# Editing a minibinder against a thermonuclease family protein

The target is a thermonuclease family protein from Comamonadaceae.

Target sequence: MISALLVCMVIGIHDGDSFLARCGPPGDMRERELRVHGIDAPERYQSFSDTSRSSLAALCLNVPAHIRPIETDRYGRSIAQVECRGRDVARHQVARGMAWVYTRYADTRPDLPPLQAQARKSHAGLWAYSDPVPPWQWRHAQAHAR

Starting binder: MTEKEKELLRLAKEYSKELEELVKNFIKNKDLIEDADEAFEAFINWYAEMADPKLKKSFKKILE

Computed backbone of the complex, before any changes:
Amino acid sequence: MISALLVCMVIGIHDGDSFLARCGPPGDMRERELRVHGIDAPERYQSFSDTSRSSLAALCLNVPAHIRPIETDRYGRSIAQVECRGRDVARHQVARGMAWVYTRYADTRPDLPPLQAQARKSHAGLWAYSDPVPPWQWRHAQAHAR
Amino acid sequence: MTEKEKELLRLAKEYSKELEELVKNFIKNKDLIEDADEAFEAFINWYAEMADPKLKKSFKKILE
């Protein structure tokens, strides 16, 4: 396996699982929209959204990030494994209760479900609230409320 | 903007438009960044090492 690793400068945080970066060698960096593979963070206007976003910002904003792209979604975002400050971002957000493990990808990230379980047990972040609503369920509910 | 930030931006502008934009973005966002001085140093070390190692010394001098 030859790593398709990119080094990117994180220049903006959208929410707890997505951000804007400039990627590539200094002198020829290009903007790229990134989504963190394996997790789903609270949506804008969903409860806990600002806290989840701030957690990602504290780790990644304005530092170099190591990016391993996995796929591109239909909106042109790179879905990637991301490392900031030496930490895997998906593990960081899940362990702190800042995002859910996205069930579609649980098999490709078997390390994430145990971290989510520990976060739930310790009532970290999202899990400090009774009956938190996952973002995919929240999105579905918003679509039907129209 | 502080005098130190003005000097950092001036150095970045002399070097390249790309670096100027990155430094502006850092200054804009510094209140959102945990351990902002550490983060800026990490950014500059990375950028300078890949682009021009002499730039690292120039930025370190300003940050001291």

All structures and outcomes here are computed predictions, and none has been confirmed by experiment.

## 1. L32P and A39V

In the starting design, our first baseline, binder Leu32 in helix 2 rests against target Leu61, while Ala39 in helix 3 grazes target Asn62, Val63 and Arg85. With L32P and A39V, the variant is predicted to bind worse. Val39 reaches target Val63, but Pro32 makes no lasting contact. Proline may disturb the helix, though the pairing leaves the cause open.

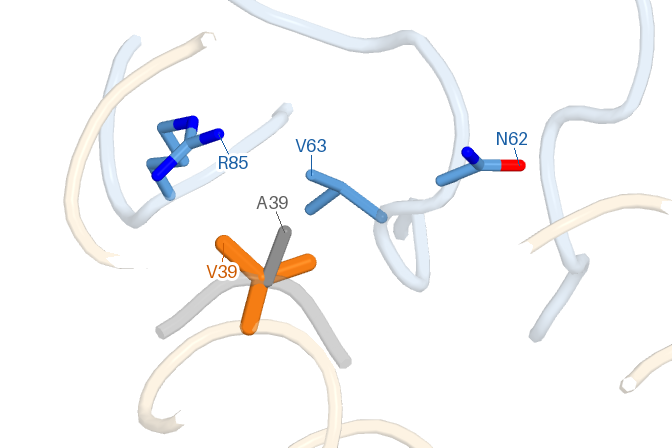
A39V beside target Asn62, Val63 and Arg85, with the old side chain gray, the new one orange and target residues blue. Here and below, any dashes link polar atoms that lie close in one sampled model; the discussion ignores those that don't recur across predictions.

## 2. L55E

L55E replaces a leucine in binder helix 4 that has no regular contact with the target. The modelled interaction gets much weaker. Glu55 does not engage the target either, yet elsewhere binder Asn25 loses its packing with target Ile11, and binder Trp46 with target Pro26. Leu55 may support the binder's core, where a charge would be costly.

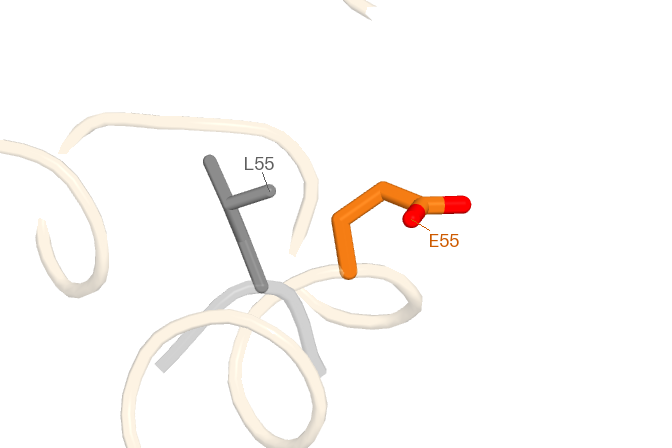
L55E, with no target residue near enough to draw.

## 3. A39I and W46M

A39I enlarges the lightly touching alanine, and W46M replaces a helix 3 tryptophan that spans target Val7, Pro26, Met29 and Pro64. This variant is predicted to bind far worse, and it cannot be placed reliably on the target. Losing the broad ring, crowding position 39, or both could be responsible.

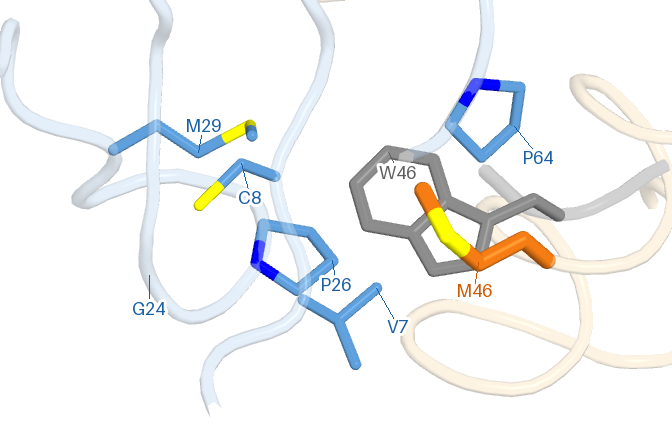
W46M among target Val7, Cys8, Gly24, Pro26, Met29 and Pro64.

## 4. W46E

W46E changes the same tryptophan on its own, putting a carboxylate at that nonpolar patch. The modelled interaction weakens. Glu46 lies against target Val7, Met9 and Pro64 and hydrogen-bonds to His66, but misses Pro26 and Met29. The new bond probably cannot repay the loss of a large hydrophobic surface.

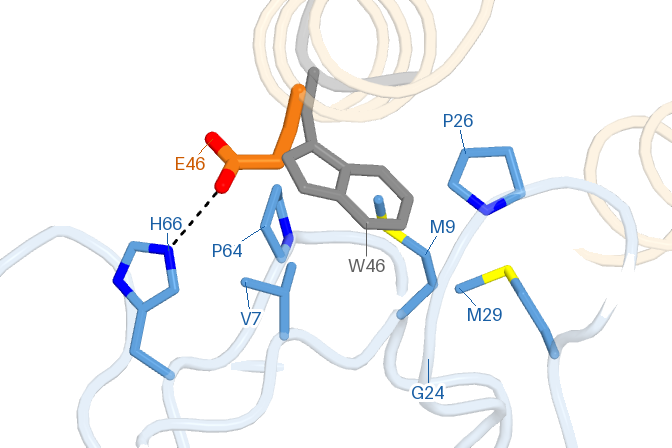
W46E with target Val7, Met9, Gly24, Pro26, Met29, Pro64 and His66.

## 5. F26Y and I33D

Binder Phe26 in helix 2 touches target Asn62, and Ile33 in the following loop touches target Leu61 and Asn62. F26Y with I33D is predicted to bind worse. Tyr26 adds a backbone hydrogen bond with target Asn62, and Asp33 forms a salt bridge with target Arg85. However, the binder shifts, breaking its hydrogen bonds from Asn25 to target Ile11 and from Glu34 to target Arg85. New polar contacts seem to come at the expense of existing ones.

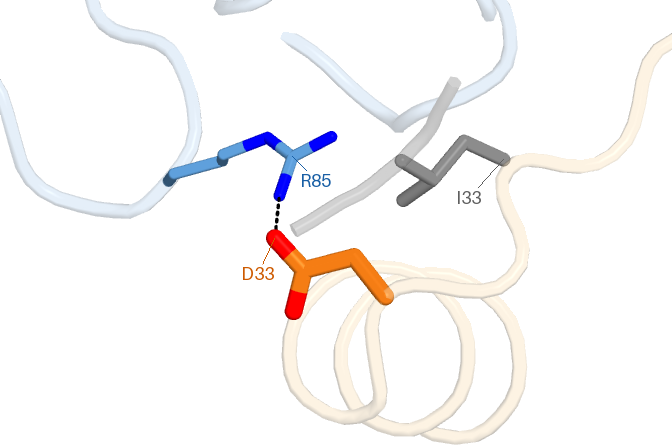
I33D near target Arg85, with the old binder laid onto the new pose.

## 6. N29Y and A51L

N29Y replaces a helix 2 asparagine lying against target Leu61, and A51L a loop alanine that brushes target Pro26. Together they weaken the modelled interaction. Tyr29 still meets target Leu61, and Leu51 now sits against target Pro26, so the contacts offer no clear explanation.

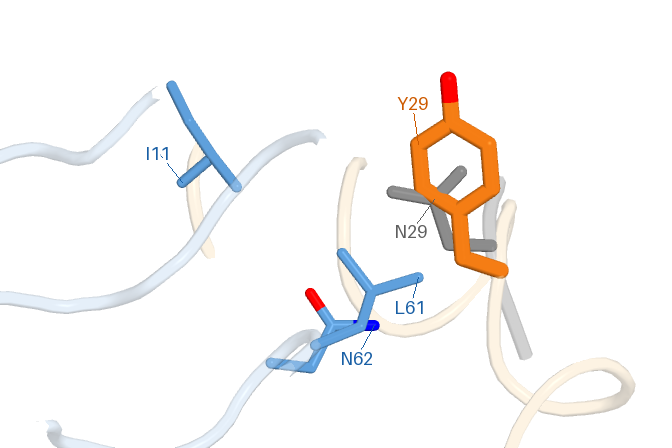
N29Y beside target Ile11, Leu61 and Asn62.

## 7. N25T and M50W

Binder Asn25 in helix 2 touches target Ile11 and hydrogen-bonds to its backbone, while Met50 in helix 3 leans on target Pro26. After N25T and M50W, the design is predicted to bind much worse. Thr25 keeps the touch but loses the bond, and Trp50 covers target Pro25 and Pro26. Threonine may be too short to reach the backbone, although the bulky tryptophan could also contribute.

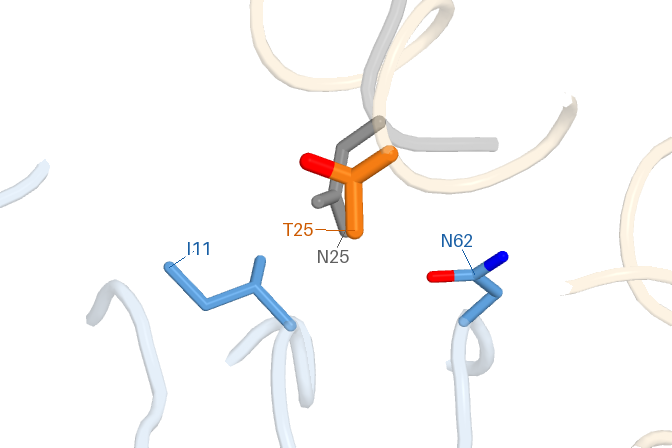
N25T with target Ile11 and Asn62.

## 8. L32E

L32E puts an acid in place of the binder leucine that rests on target Leu61. The modelled interaction gets stronger. Glu32 keeps that contact and adds a salt bridge with target Arg53. Glutamate plausibly suits the spot because its methylene groups can lie against leucine while its tip reaches arginine. This variant becomes the baseline.

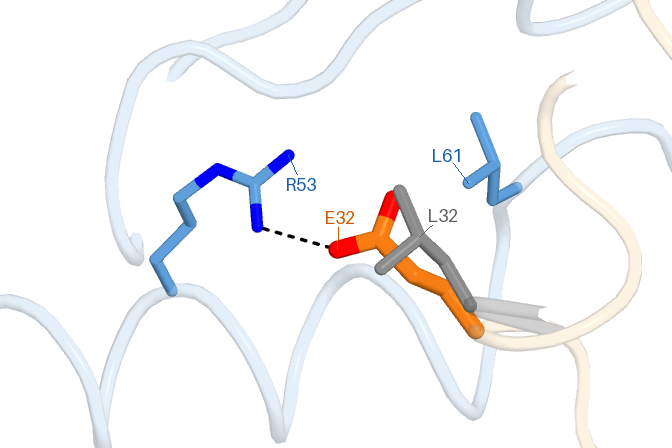
L32E with target Arg53 and Leu61.

## 9. A42L and M50Q

In helix 3, A42L enlarges an alanine that skims target Pro64, and M50Q replaces the methionine on target Pro26. The pair is predicted to bind better. Leu42 lightly touches target Val63, Pro64 and Arg85, and Gln50 stays on target Pro26. Binder Glu38 gains a salt bridge with target Arg85, while binder Leu22 leaves target Met9. Better filling at position 42 may help, but neither edit can be credited alone. Both enter the baseline.

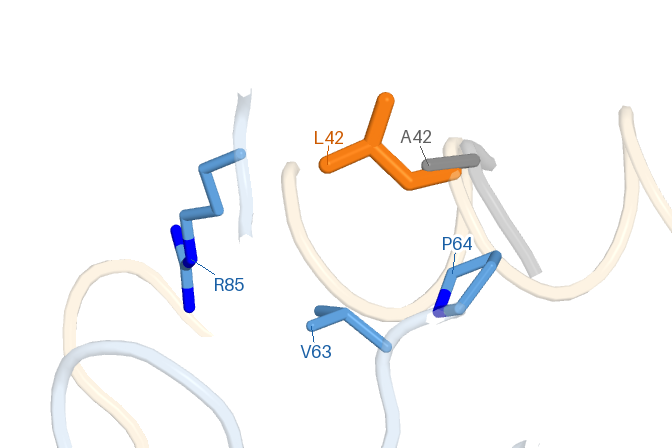
A42L beside target Val63, Pro64 and Arg85.

## 10. L42V

L42V shortens the new leucine at the edge of target Val63, Pro64 and Arg85. The modelled interaction stays about the same. Val42 settles against target Pro64 and binder Leu22 regains target Met9, while binder Asn25 and Asn29 lose hydrogen bonds to target Asn62. Either aliphatic side chain seems adequate, and the baseline keeps Leu42.

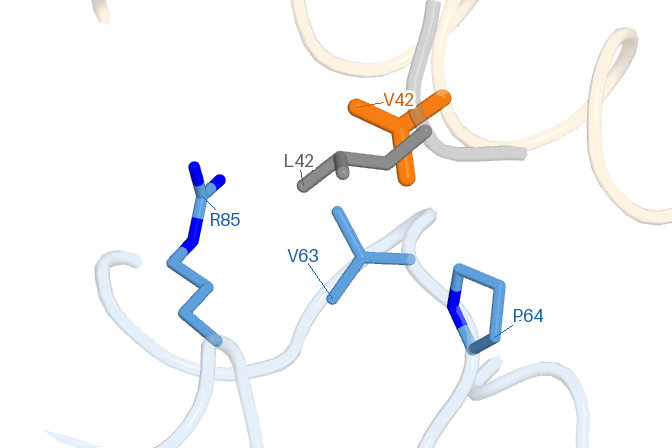
L42V with target Val63, Pro64 and Arg85.

## 11. F43N and W46S

Binder Phe43 contacts target Met9, and Trp46 now covers target Val7, Met9, Pro26, Met29 and Pro64. F43N and W46S make both small and polar. The modelled interaction gets far weaker, and no trustworthy placement emerges. Stripping both rings from helix 3 probably removes the hydrophobic center of the interface, though their separate shares are unknown.

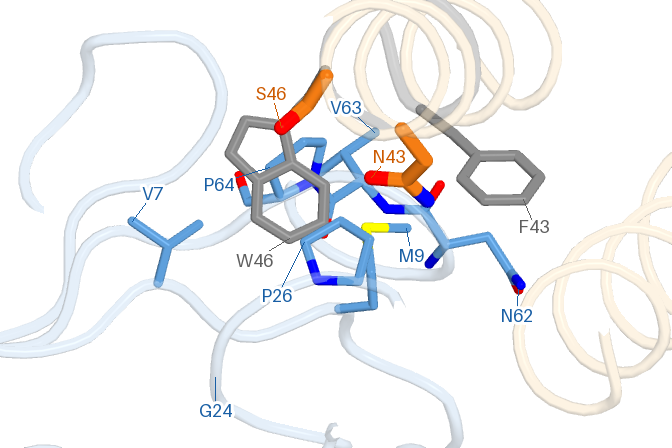
W46S and F43N, laid onto the earlier design's pose, with target Val7, Met9, Gly24, Pro26, Asn62, Val63 and Pro64.

## 12. E18L

E18L replaces a helix 2 glutamate that hydrogen-bonds to the backbone of target Gly27, Asp28 and Met29. The variant is predicted to bind worse. Leu18 nestles against target Arg22, Pro26 and Met29, but its side chain cannot accept hydrogen bonds. This target loop appears to need a polar partner for its backbone more than extra nonpolar contact.

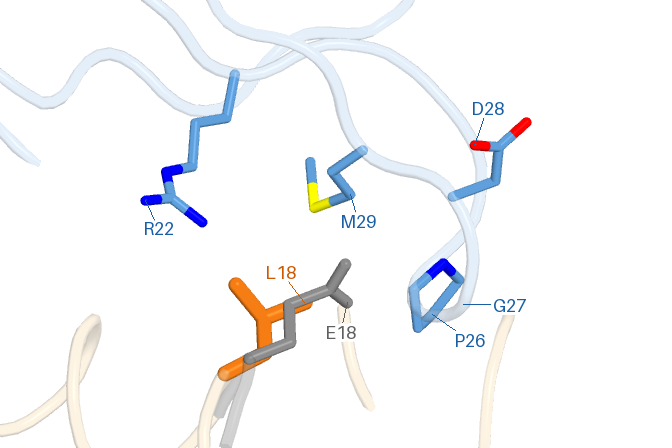
E18L with target Arg22, Pro26, Gly27, Asp28 and Met29.

## 13. E32L and Q50L

E32L reverts the binder glutamate that meets target Arg53 and Leu61, and Q50L replaces the glutamine on target Pro26. Predicted binding hardly changes. Leu32 keeps target Leu61 but gives up the salt bridge, and Leu50 keeps target Pro26. The bridge may matter less in this baseline, or Leu50 may offset its loss. Neither edit is kept.

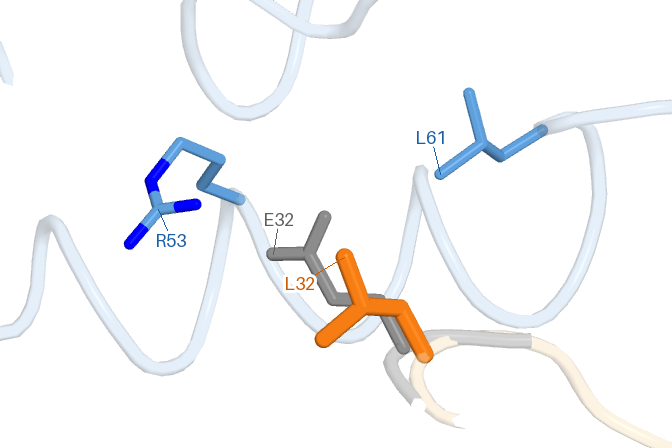
E32L beside target Arg53 and Leu61.

## 14. E21D and N29A

Binder Glu21 in helix 2 has no persistent target contact, whereas Asn29 in this baseline touches target Leu61 and hydrogen-bonds to Asn62 and the Ile11 backbone. With E21D and N29A, the modelled interaction gets weaker. Asp21 only grazes target Arg22, and Ala29 retains target Leu61 without either bond. The missing amide is a plausible cause, but E21D could share in the loss.

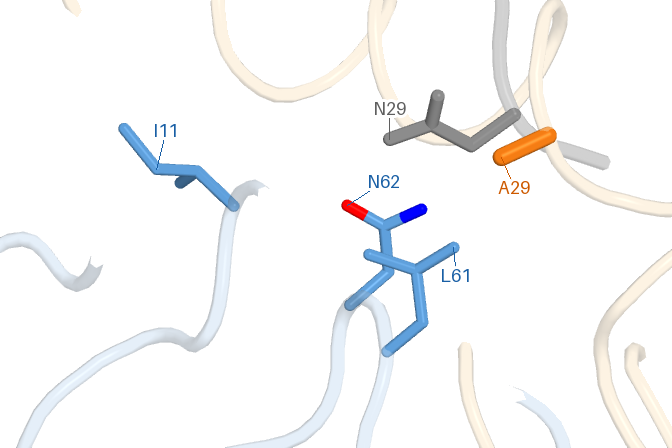
N29A with target Ile11, Leu61 and Asn62.

## 15. A51L

A51L returns alone, at the binder loop alanine that brushes target Pro26. The variant is predicted to bind about as well as the baseline and is not carried forward. Leu51 makes fuller contact with target Pro26, apparently to little benefit. This points toward N29Y as the trouble in variant 6, although the baseline has since changed.

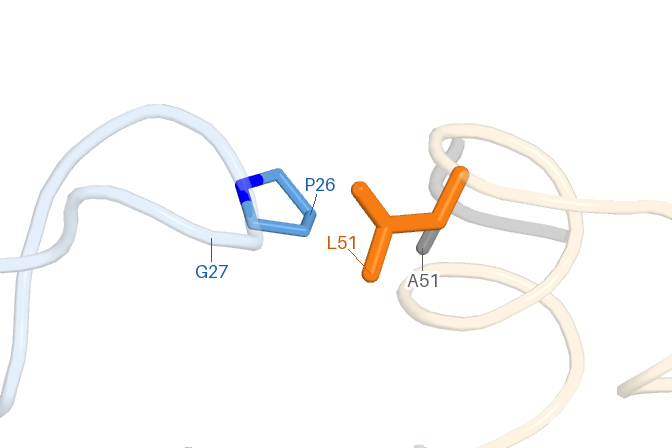
A51L near target Pro26 and Gly27.

## 16. F59L

F59L replaces a phenylalanine in binder helix 4 that has no sustained contact with the target. The design is predicted to bind better. Leu59 also stays off the target, but binder Leu42 now sits against target Val63 and Pro64, and binder Phe26 gains a backbone hydrogen bond with target Asn62. Binder Asn25 and Asn29 give up their bonds to that residue. A smaller hydrophobic side chain may let the helices settle differently, an indirect effect that the contacts cannot establish. The edit is kept.

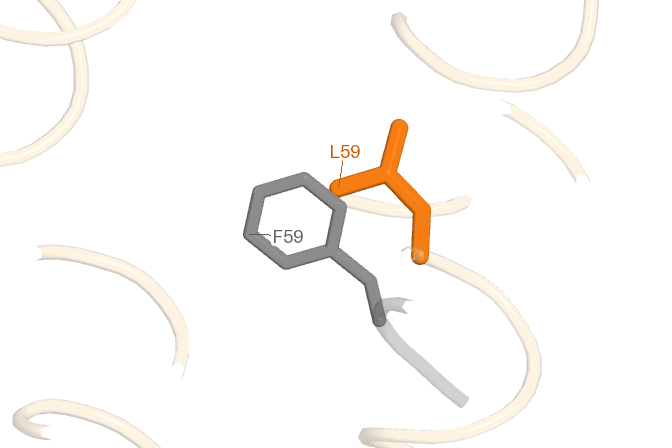
F59L, with the old binder laid onto the new pose and no target residue near enough to draw.

## What this target wants from a binder

The best design carries L32E, A42L, M50Q and F59L, and is predicted to bind far better than the start, with a confidently modelled interface.

Final binder: MTEKEKELLRLAKEYSKELEELVKNFIKNKDEIEDADEAFELFINWYAEQADPKLKKSLKKILE

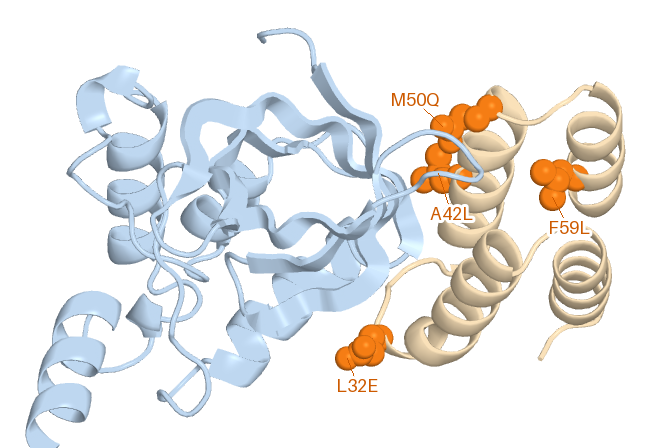
The final complex, with the target pale blue, the binder pale orange and side chains that differ from the start as orange spheres.

The predictions favor a hydrophobic center on binder helix 3. Trp46 covers target Met9, Met29 and Pro64, flanked by Phe43 on target Met9 and Tyr47 on target Pro26 and Met29. Leucine or valine suits binder position 42, beside target Pro64.

Around that center, they favor polar side chains that reach the target's backbone: Glu18 for the Gly27 to Met29 loop, and Asn25 for Ile11. Asparagine also looks preferable at binder position 29, though the evidence there, as at 25, comes from paired edits. Binder Glu32 and Glu38 meet target Arg53 and Arg85, but the Arg53 bridge may be dispensable. Away from the target, leucine is favored at binder positions 55 and 59.

The predictions argue against replacing Trp46, making position 18 nonpolar or placing an acid at 55. More tentatively, they disfavor proline at 32 and larger residues at 39. An added contact is no guarantee of better predicted binding, especially when it displaces backbone hydrogen bonds or broad hydrophobic cover.